User: A glutamine on a target helix lies among this nanobody's contacts. What surrounds it? The target is a CRM domain-containing protein from Lentisphaera.

Target sequence: MKKISGSEARALRAKGAQLEASAVIGKRGLTDENIKIINEAFLKQDLIKVTVRKKAFENPKDEVQNIATQFEATIVQHLGSALLLYKSSED

Starting nanobody: QVQLQESGGGLVQAGGSLRLSCAVSGSDVIIRSMGWYRQAPGKQREFVASISYSGRTAYRDSVKGRFTISRDNAKNTVYLQMNSLKPEDTAVYYCNAIARPIGSPGTLYTYWGQGTQVTVSS

Folding the sequences together gives this model.
Amino acid sequence: MKKISGSEARALRAKGAQLEASAVIGKRGLTDENIKIINEAFLKQDLIKVTVRKKAFENPKDEVQNIATQFEATIVQHLGSALLLYKSSED
Amino acid sequence: QVQLQESGGGLVQAGGSLRLSCAVSGSDVIIRSMGWYRQAPGKQREFVASISYSGRTAYRDSVKGRFTISRDNAKNTVYLQMNSLKPEDTAVYYCNAIARPIGSPGTLYTYWGQGTQVTVSS
Repeated sequence: MKKISGSEARALRAKGAQLEASAVIGKRGLTDENIKIINEAFLKQDLIKVTVRKKAFENPKDEVQNIATQFEATIVQHLGSALLLYKSSED
Repeated sequence: QVQLQESGGGLVQAGGSLRLSCAVSGSDVIIRSMGWYRQAPGKQREFVASISYSGRTAYRDSVKGRFTISRDNAKNTVYLQMNSLKPEDTAVYYCNAIARPIGSPGTLYTYWGQGTQVTVSS
């Protein structure tokens, strides 16, 4: 997980507050459909918001960690169903 | 023609151990991440463990400390060492890989294995 500074984290959370969710993760977890959407979103921007349906999982935090791991992304914020992920585009 | 093949499942007594393997064969993909999921009869398929290309790992809480995921990038193989097995771990275990086909630089797909049965008797 890539570390970000406290000031970077605050800026990312503020920017994320204005974002609409790009994808929804339901009881089937990561699927070809939502993986495609998330990947395409990361091609266009470094910061994305994803909805992780709480009732779909016994422990939604397990799925959140899985998503972040599978996409090599940093969890900026996880509040309720909203998951904010950051993945810097680097050369 | 990416194929995932699980092995290492079987019947084991509670408290025992099993080591699952999953090899990715076929050409023309770059593997980004791999993981293990499981499904017991009458239940939803659930996440067990995942590992990224860089070696970051995630686990469902109920298996932390008992299960260890690892990968050998040279062999495109992921392993799941399962210790202190419990009857509740009984399920078909599936491996997956999220990969980018070499000819499709902006596209990721999920590839799944056929599953291997793990049965833990009390």

Model: That is target Q70, which hydrogen-bonds with binder S33 and Y37 and rests against binder S50 and I98. The binder's CDR2 loop covers target T69 and E72, while CDR3 reaches target D32, I35 and N39. All structures and binding outcomes here are computed, not measured. Numbering is sequential along each chain, not by an antibody scheme.

User: With the starting design as the current lead, how well does the binder bind after R56→Y?

Model: Probably far less well, the prediction says. In CDR2, binder R56 lies against target M1, T69 and E72 and hydrogen-bonds to the backbone of A68 and A73. Tyrosine may be too rigid to follow that path, but the variant cannot be placed reliably, so its contacts are unknown.

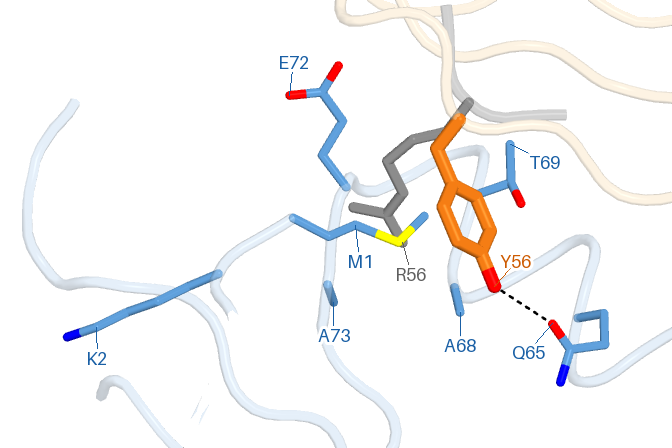
R56→Y is shown with the old side chain in gray, the new one in orange and target residues, including M1, T69 and E72, in blue. Dashes in these pictures mark polar contacts in a single prediction; the text follows the consensus of the predictions, so the two can differ.

User: Summarise what S52→A/Y53→R means for binding.

Model: Greatly reduced binding is predicted. Binder A52 still sits against target T69 and E72 but lacks serine's hydrogen bond to E72. Its CDR2 neighbour, now R53, loses a backbone hydrogen bond to E72 and only grazes it. A looser hold on that glutamate may contribute, though this step cannot separate the replacements.

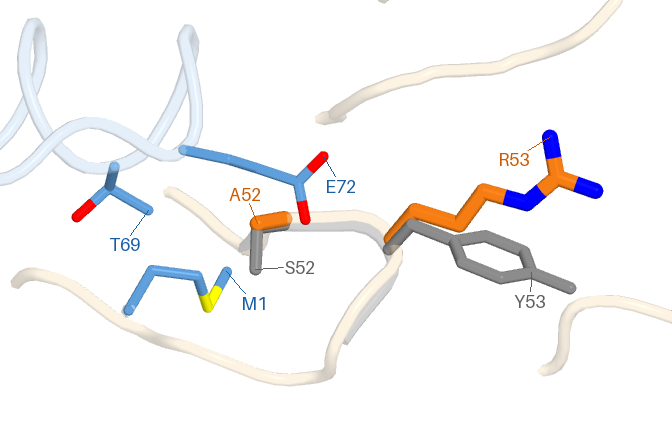
S52→A/Y53→R is shown beside target M1, T69 and E72.

User: True or false: S50→Y/N96→E binds less tightly than the current lead.

Model: True, far less tightly in the prediction. Binder S50 in CDR2 hydrogen-bonds to target N66 and nestles against Q70, which N96 in CDR3 just brushes. No dependable arrangement emerges for the variant. A bulky ring or an added charge could disrupt this polar patch.

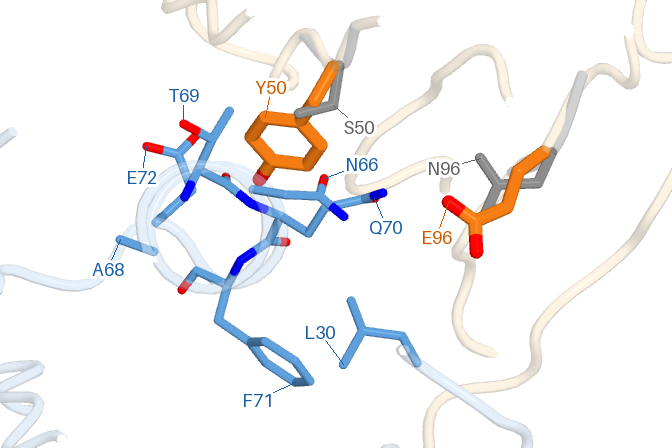
S50→Y/N96→E is overlaid on the earlier design's pose, near target N66, T69 and Q70.

User: Does S52→A/G106→E leave binding unchanged?

Model: No, predicted binding goes up, and this becomes the current lead. Binder A52 gives up the hydrogen bond to target E72 but stays against it and T69. In CDR3, E106 keeps glycine's backbone hydrogen bond to target N39 and adds contact with L43, while binder R56 gains a hydrogen bond to target T69. Glutamate's carbon stem may usefully cover the leucine, but the gain belongs to the pair.

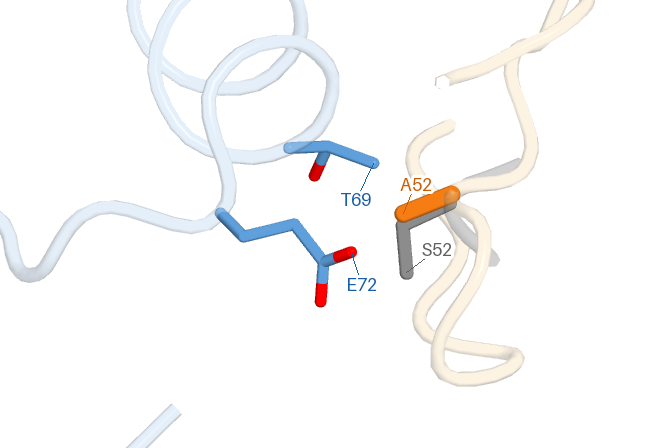
S52→A is shown with target T69 and E72.

User: What's S54→N/R56→K likely to do to binding?

Model: It is expected to diminish it. In CDR2, binder N54 keeps serine's hydrogen bond to target E72 and adds packing and a backbone bond there. K56, however, retains only target M1, losing arginine's contacts with A68, T69 and A73. Lysine preserves the charge, so charge alone seems not to secure those contacts.

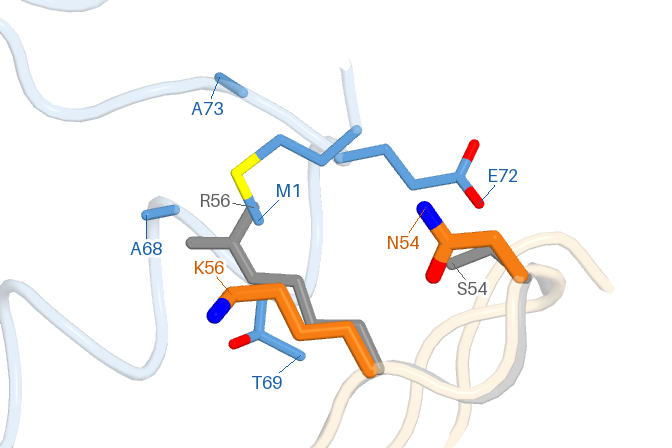
S54→N/R56→K is shown among target M1, A68, T69, E72 and A73.

User: Does binding survive R32→W/N96→S intact?

Model: No, it is predicted to weaken sharply. Binder R32 in CDR1 sits near the like-charged target K87. Tryptophan removes that pairing but only skims target N39, F71 and K87. Binder S96 loses a faint touch on target Q70, and binder R56 loses its packing with A68 and hydrogen bond to T69. Any electrostatic relief appears to be outweighed.

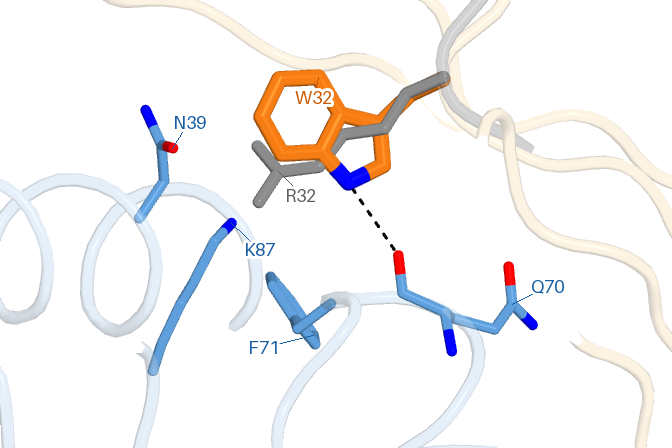
R32→W is shown near target N39, Q70, F71 and K87.

User: After R32→Y/S33→T, how well does it bind?

Model: Much less well, by prediction. Binder S33, next to R32 in CDR1, fits against target Q70 and hydrogen-bonds to it. Threonine's extra methyl might crowd that spot, or position 32 might accommodate aromatic rings poorly. The variant's placement is too uncertain to tell.

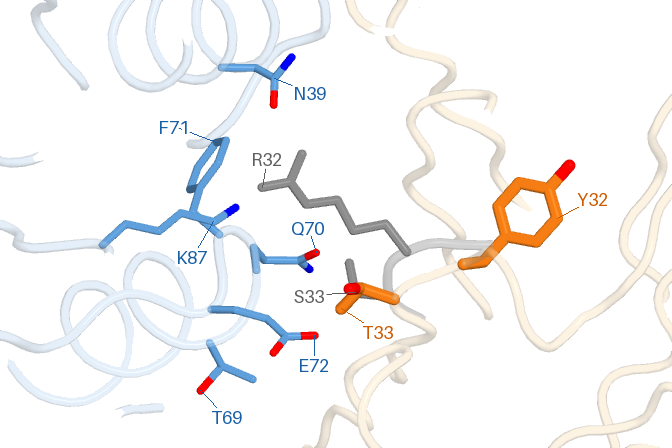
R32→Y/S33→T is shown with target residues including Q70, E72 and K87.

User: Sum up the consequence of R56→M/N96→S.

Model: Reduced binding is expected. Binder M56 preserves the packing against target M1, A68 and T69 but cannot donate arginine's hydrogen bonds to T69 and the A73 backbone. Binder S96 loses touch with target Q70, while framework R45 gains a bond to the backbone of target R28. The missing bonds at 56 may matter, though S96 could share the blame.

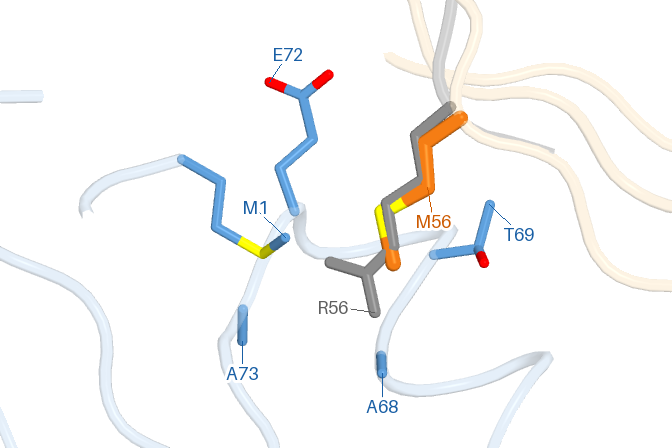
R56→M is shown against target M1, A68, T69 and A73.

User: True or false: R56→F binds less tightly than the current lead.

Model: True, as modelled. Binder F56 reaches only target M1, giving up the contacts with A68, T69 and A73. Since this replacement comes alone, it suggests that a hydrophobic ring is a poor substitute for arginine's flexible stem and hydrogen-bonding tip.

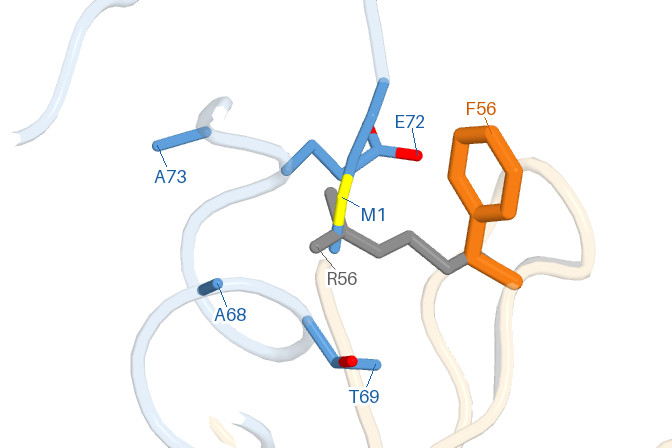
R56→F is shown beside target M1, A68, T69 and A73.

User: Does Y109→V leave binding unchanged?

Model: Yes, predicted binding is about level, and the current lead stays. Binder Y109 in CDR3 only brushes target D32, and valine makes no lasting contact. Nearby, binder R100 gains a hydrogen bond to target N39 but approaches the positive K87, binder L108 meets target F71, and binder T110 loses its backbone bond to D32. These shifts may cancel out.

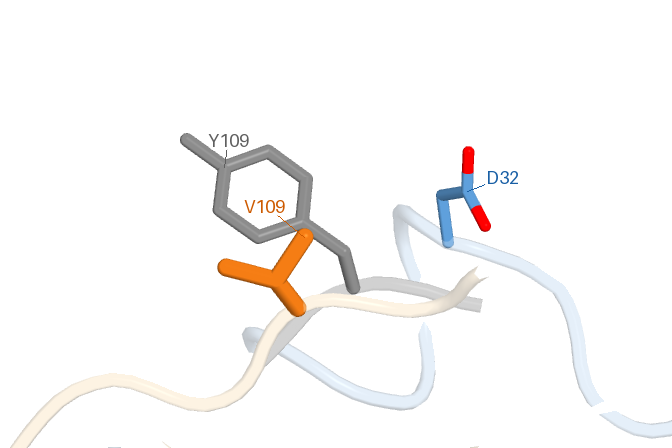
Y109→V is shown with target D32.

User: What's T110→L likely to do?

Model: It is predicted to enhance binding, and it joins the current lead. Binder T110 in CDR3 lies against target I35 and hydrogen-bonds through its backbone to D32. Leucine keeps both and also reaches target T31. The larger nonpolar side chain plausibly covers this patch more fully, while the backbone bond needs no threonine hydroxyl.

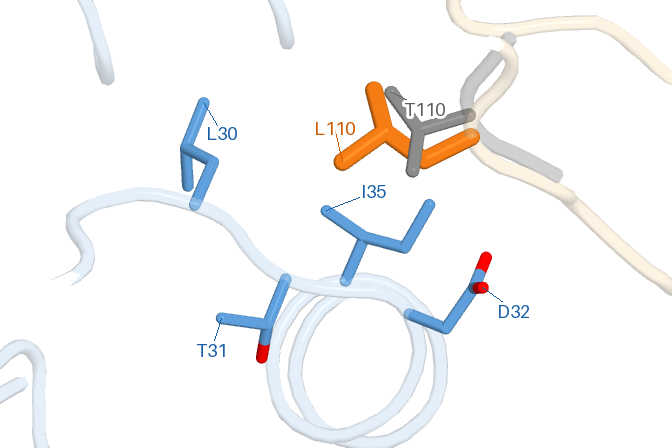
T110→L is shown among target L30, T31, D32 and I35.

User: Does binding survive G103→S intact?

Model: Yes, it is computed to be about the same, and the replacement is not kept. Neither glycine nor serine at this binder CDR3 position holds a contact with the target.

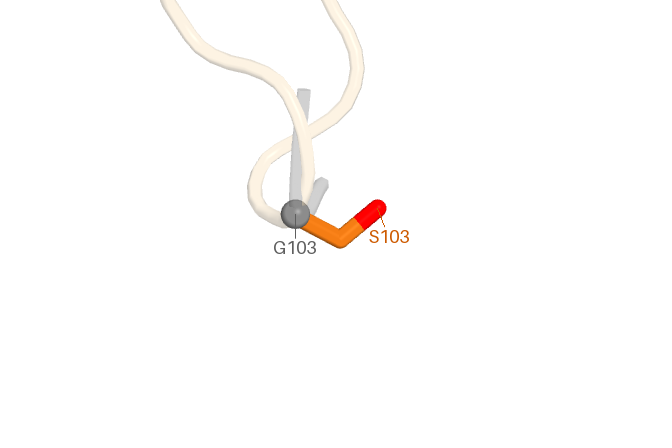
G103→S is shown with no target residue close enough to draw.

User: How well does it bind after R56→S/E106→R?

Model: About as well as before in the prediction, so the current lead stands. Binder S56 loses arginine's hydrogen bonds and merely grazes target M1 and T69. Binder R106, like glutamate, bonds through its backbone to target N39 and leans on L43, so those contacts tolerate either charge.

Elsewhere, binder R32 trades its closeness to target K87 for a salt bridge with E72. Binder N96 gains a hydrogen bond to target Q70 as S33 loses one, and binder A52 leaves target T69. This rearrangement may compensate for losing R56.

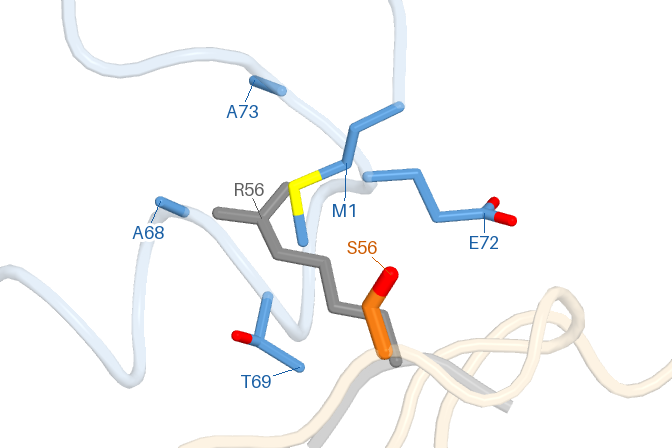
R56→S is shown near target M1, T69 and E72.

User: Summarise the effect of D28→G.

Model: Essentially unaltered binding is predicted, and the lead keeps D28. This binder CDR1 position has no stable target contact before or after. Framework Q44 gains a hydrogen bond to the backbone of target A56, while binder R56 loses its bond to T69, perhaps an even trade.

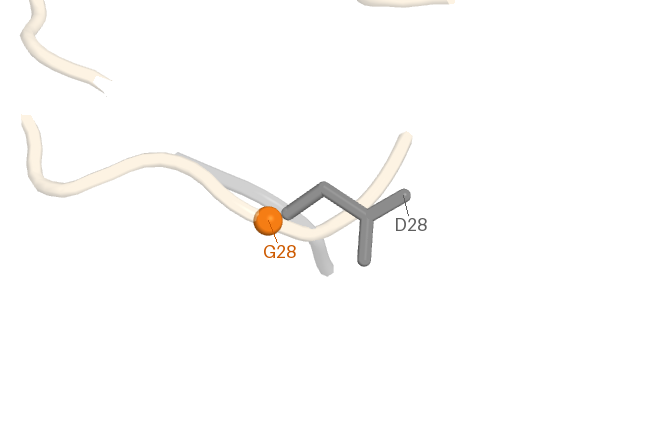
D28→G is shown with no target residue within drawing range.

User: True or false: Y53→R binds less tightly than the current lead.

Model: False; modelled binding is roughly equal, and the lead keeps Y53. Both side chains only skim target E72, though binder R56 loses its hydrogen bond to T69. The same A52 and R53 combination fares far worse in the starting design, so its effect seems to depend on the rest of the binder. The contacts do not fully explain why.

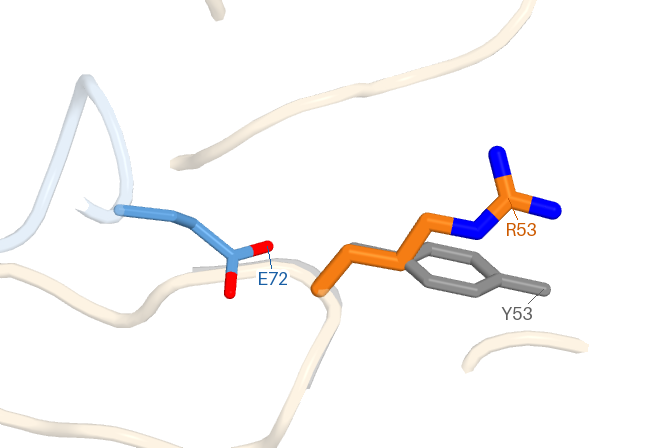
Y53→R is shown beside target E72.

User: Does I31→V/I102→V leave binding unchanged?

Model: Yes, little change is expected, and neither is carried forward. Binder positions 31 in CDR1 and 102 in CDR3 make no persistent target contact with either side chain, so trimming them presumably costs the interface little.

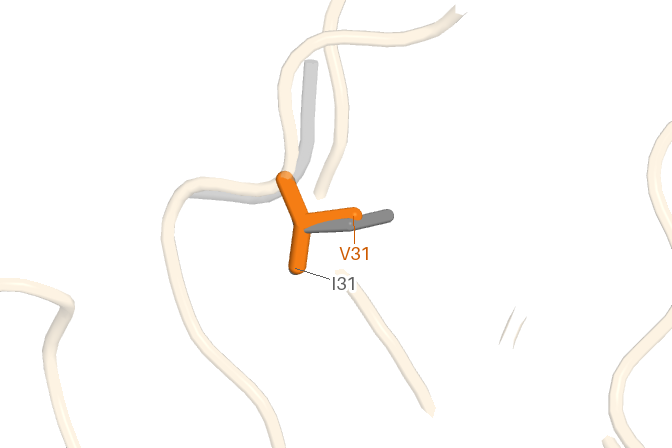
I31→V is shown with no target residue near enough to include.

User: What's Y109→Q likely to do to binding?

Model: Next to nothing is predicted, so the current lead remains. Binder Q109 loses tyrosine's glancing contact with target D32. Together with the valine result, this suggests the ring contributes little.

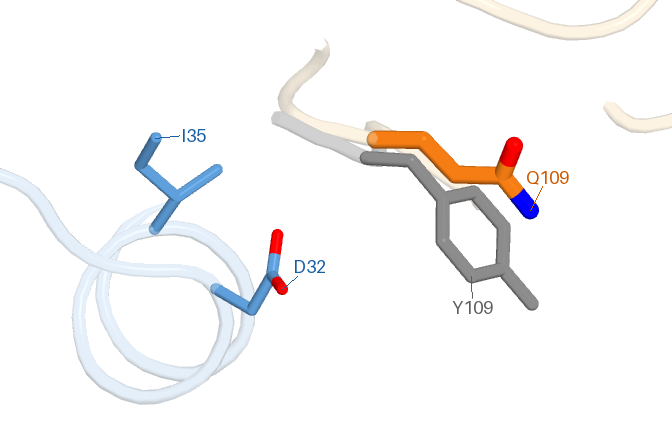
Y109→Q is shown near target D32 and I35.

User: Which design is best overall?

Model: The one carrying S52→A/G106→E/T110→L. It is predicted to bind far better than the start, with a confidently modelled interface.

Final sequence: QVQLQESGGGLVQAGGSLRLSCAVSGSDVIIRSMGWYRQAPGKQREFVASIAYSGRTAYRDSVKGRFTISRDNAKNTVYLQMNSLKPEDTAVYYCNAIARPIGSPETLYLYWGQGTQVTVSS

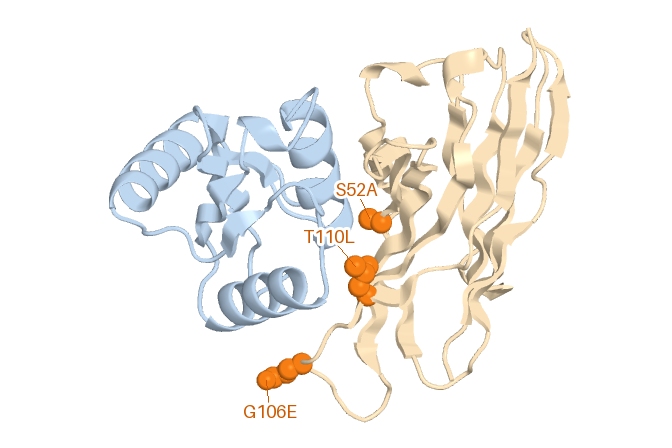
The whole final complex is shown with the target in pale blue, the binder in pale orange and the side chains that differ from the start as orange spheres.

User: What does this target want from a binder?

Model: The predictions favor a polar centre, with small binder S33 and S50 and framework Y37 hydrogen-bonding to the target's N66 and Q70 patch. Framework F47 against target D62 and N66, and R60 paired with target E58, also contribute contacts, though neither is varied.

In CDR2, they favor keeping the hydrogen bonds from binder S54 to target E72, a small residue at 52, and arginine at 56 to reach target A68, T69 and A73. Serine at 56 holds level alongside R106 and a rearranged interface. In CDR3, they favor leucine at 110 against target T31 and I35 and, less certainly, a side chain at 106 long enough to reach L43, with the backbone bonds to D32 and N39 preserved.

They argue against aromatic rings at binder 56. Rings at 32 or 50 and replacements of N96 also look risky, though that evidence comes only from paired changes. The replacements tried at binder 28, 31, 102, 103 and 109, which have little or no target contact, offer no clear predicted gain.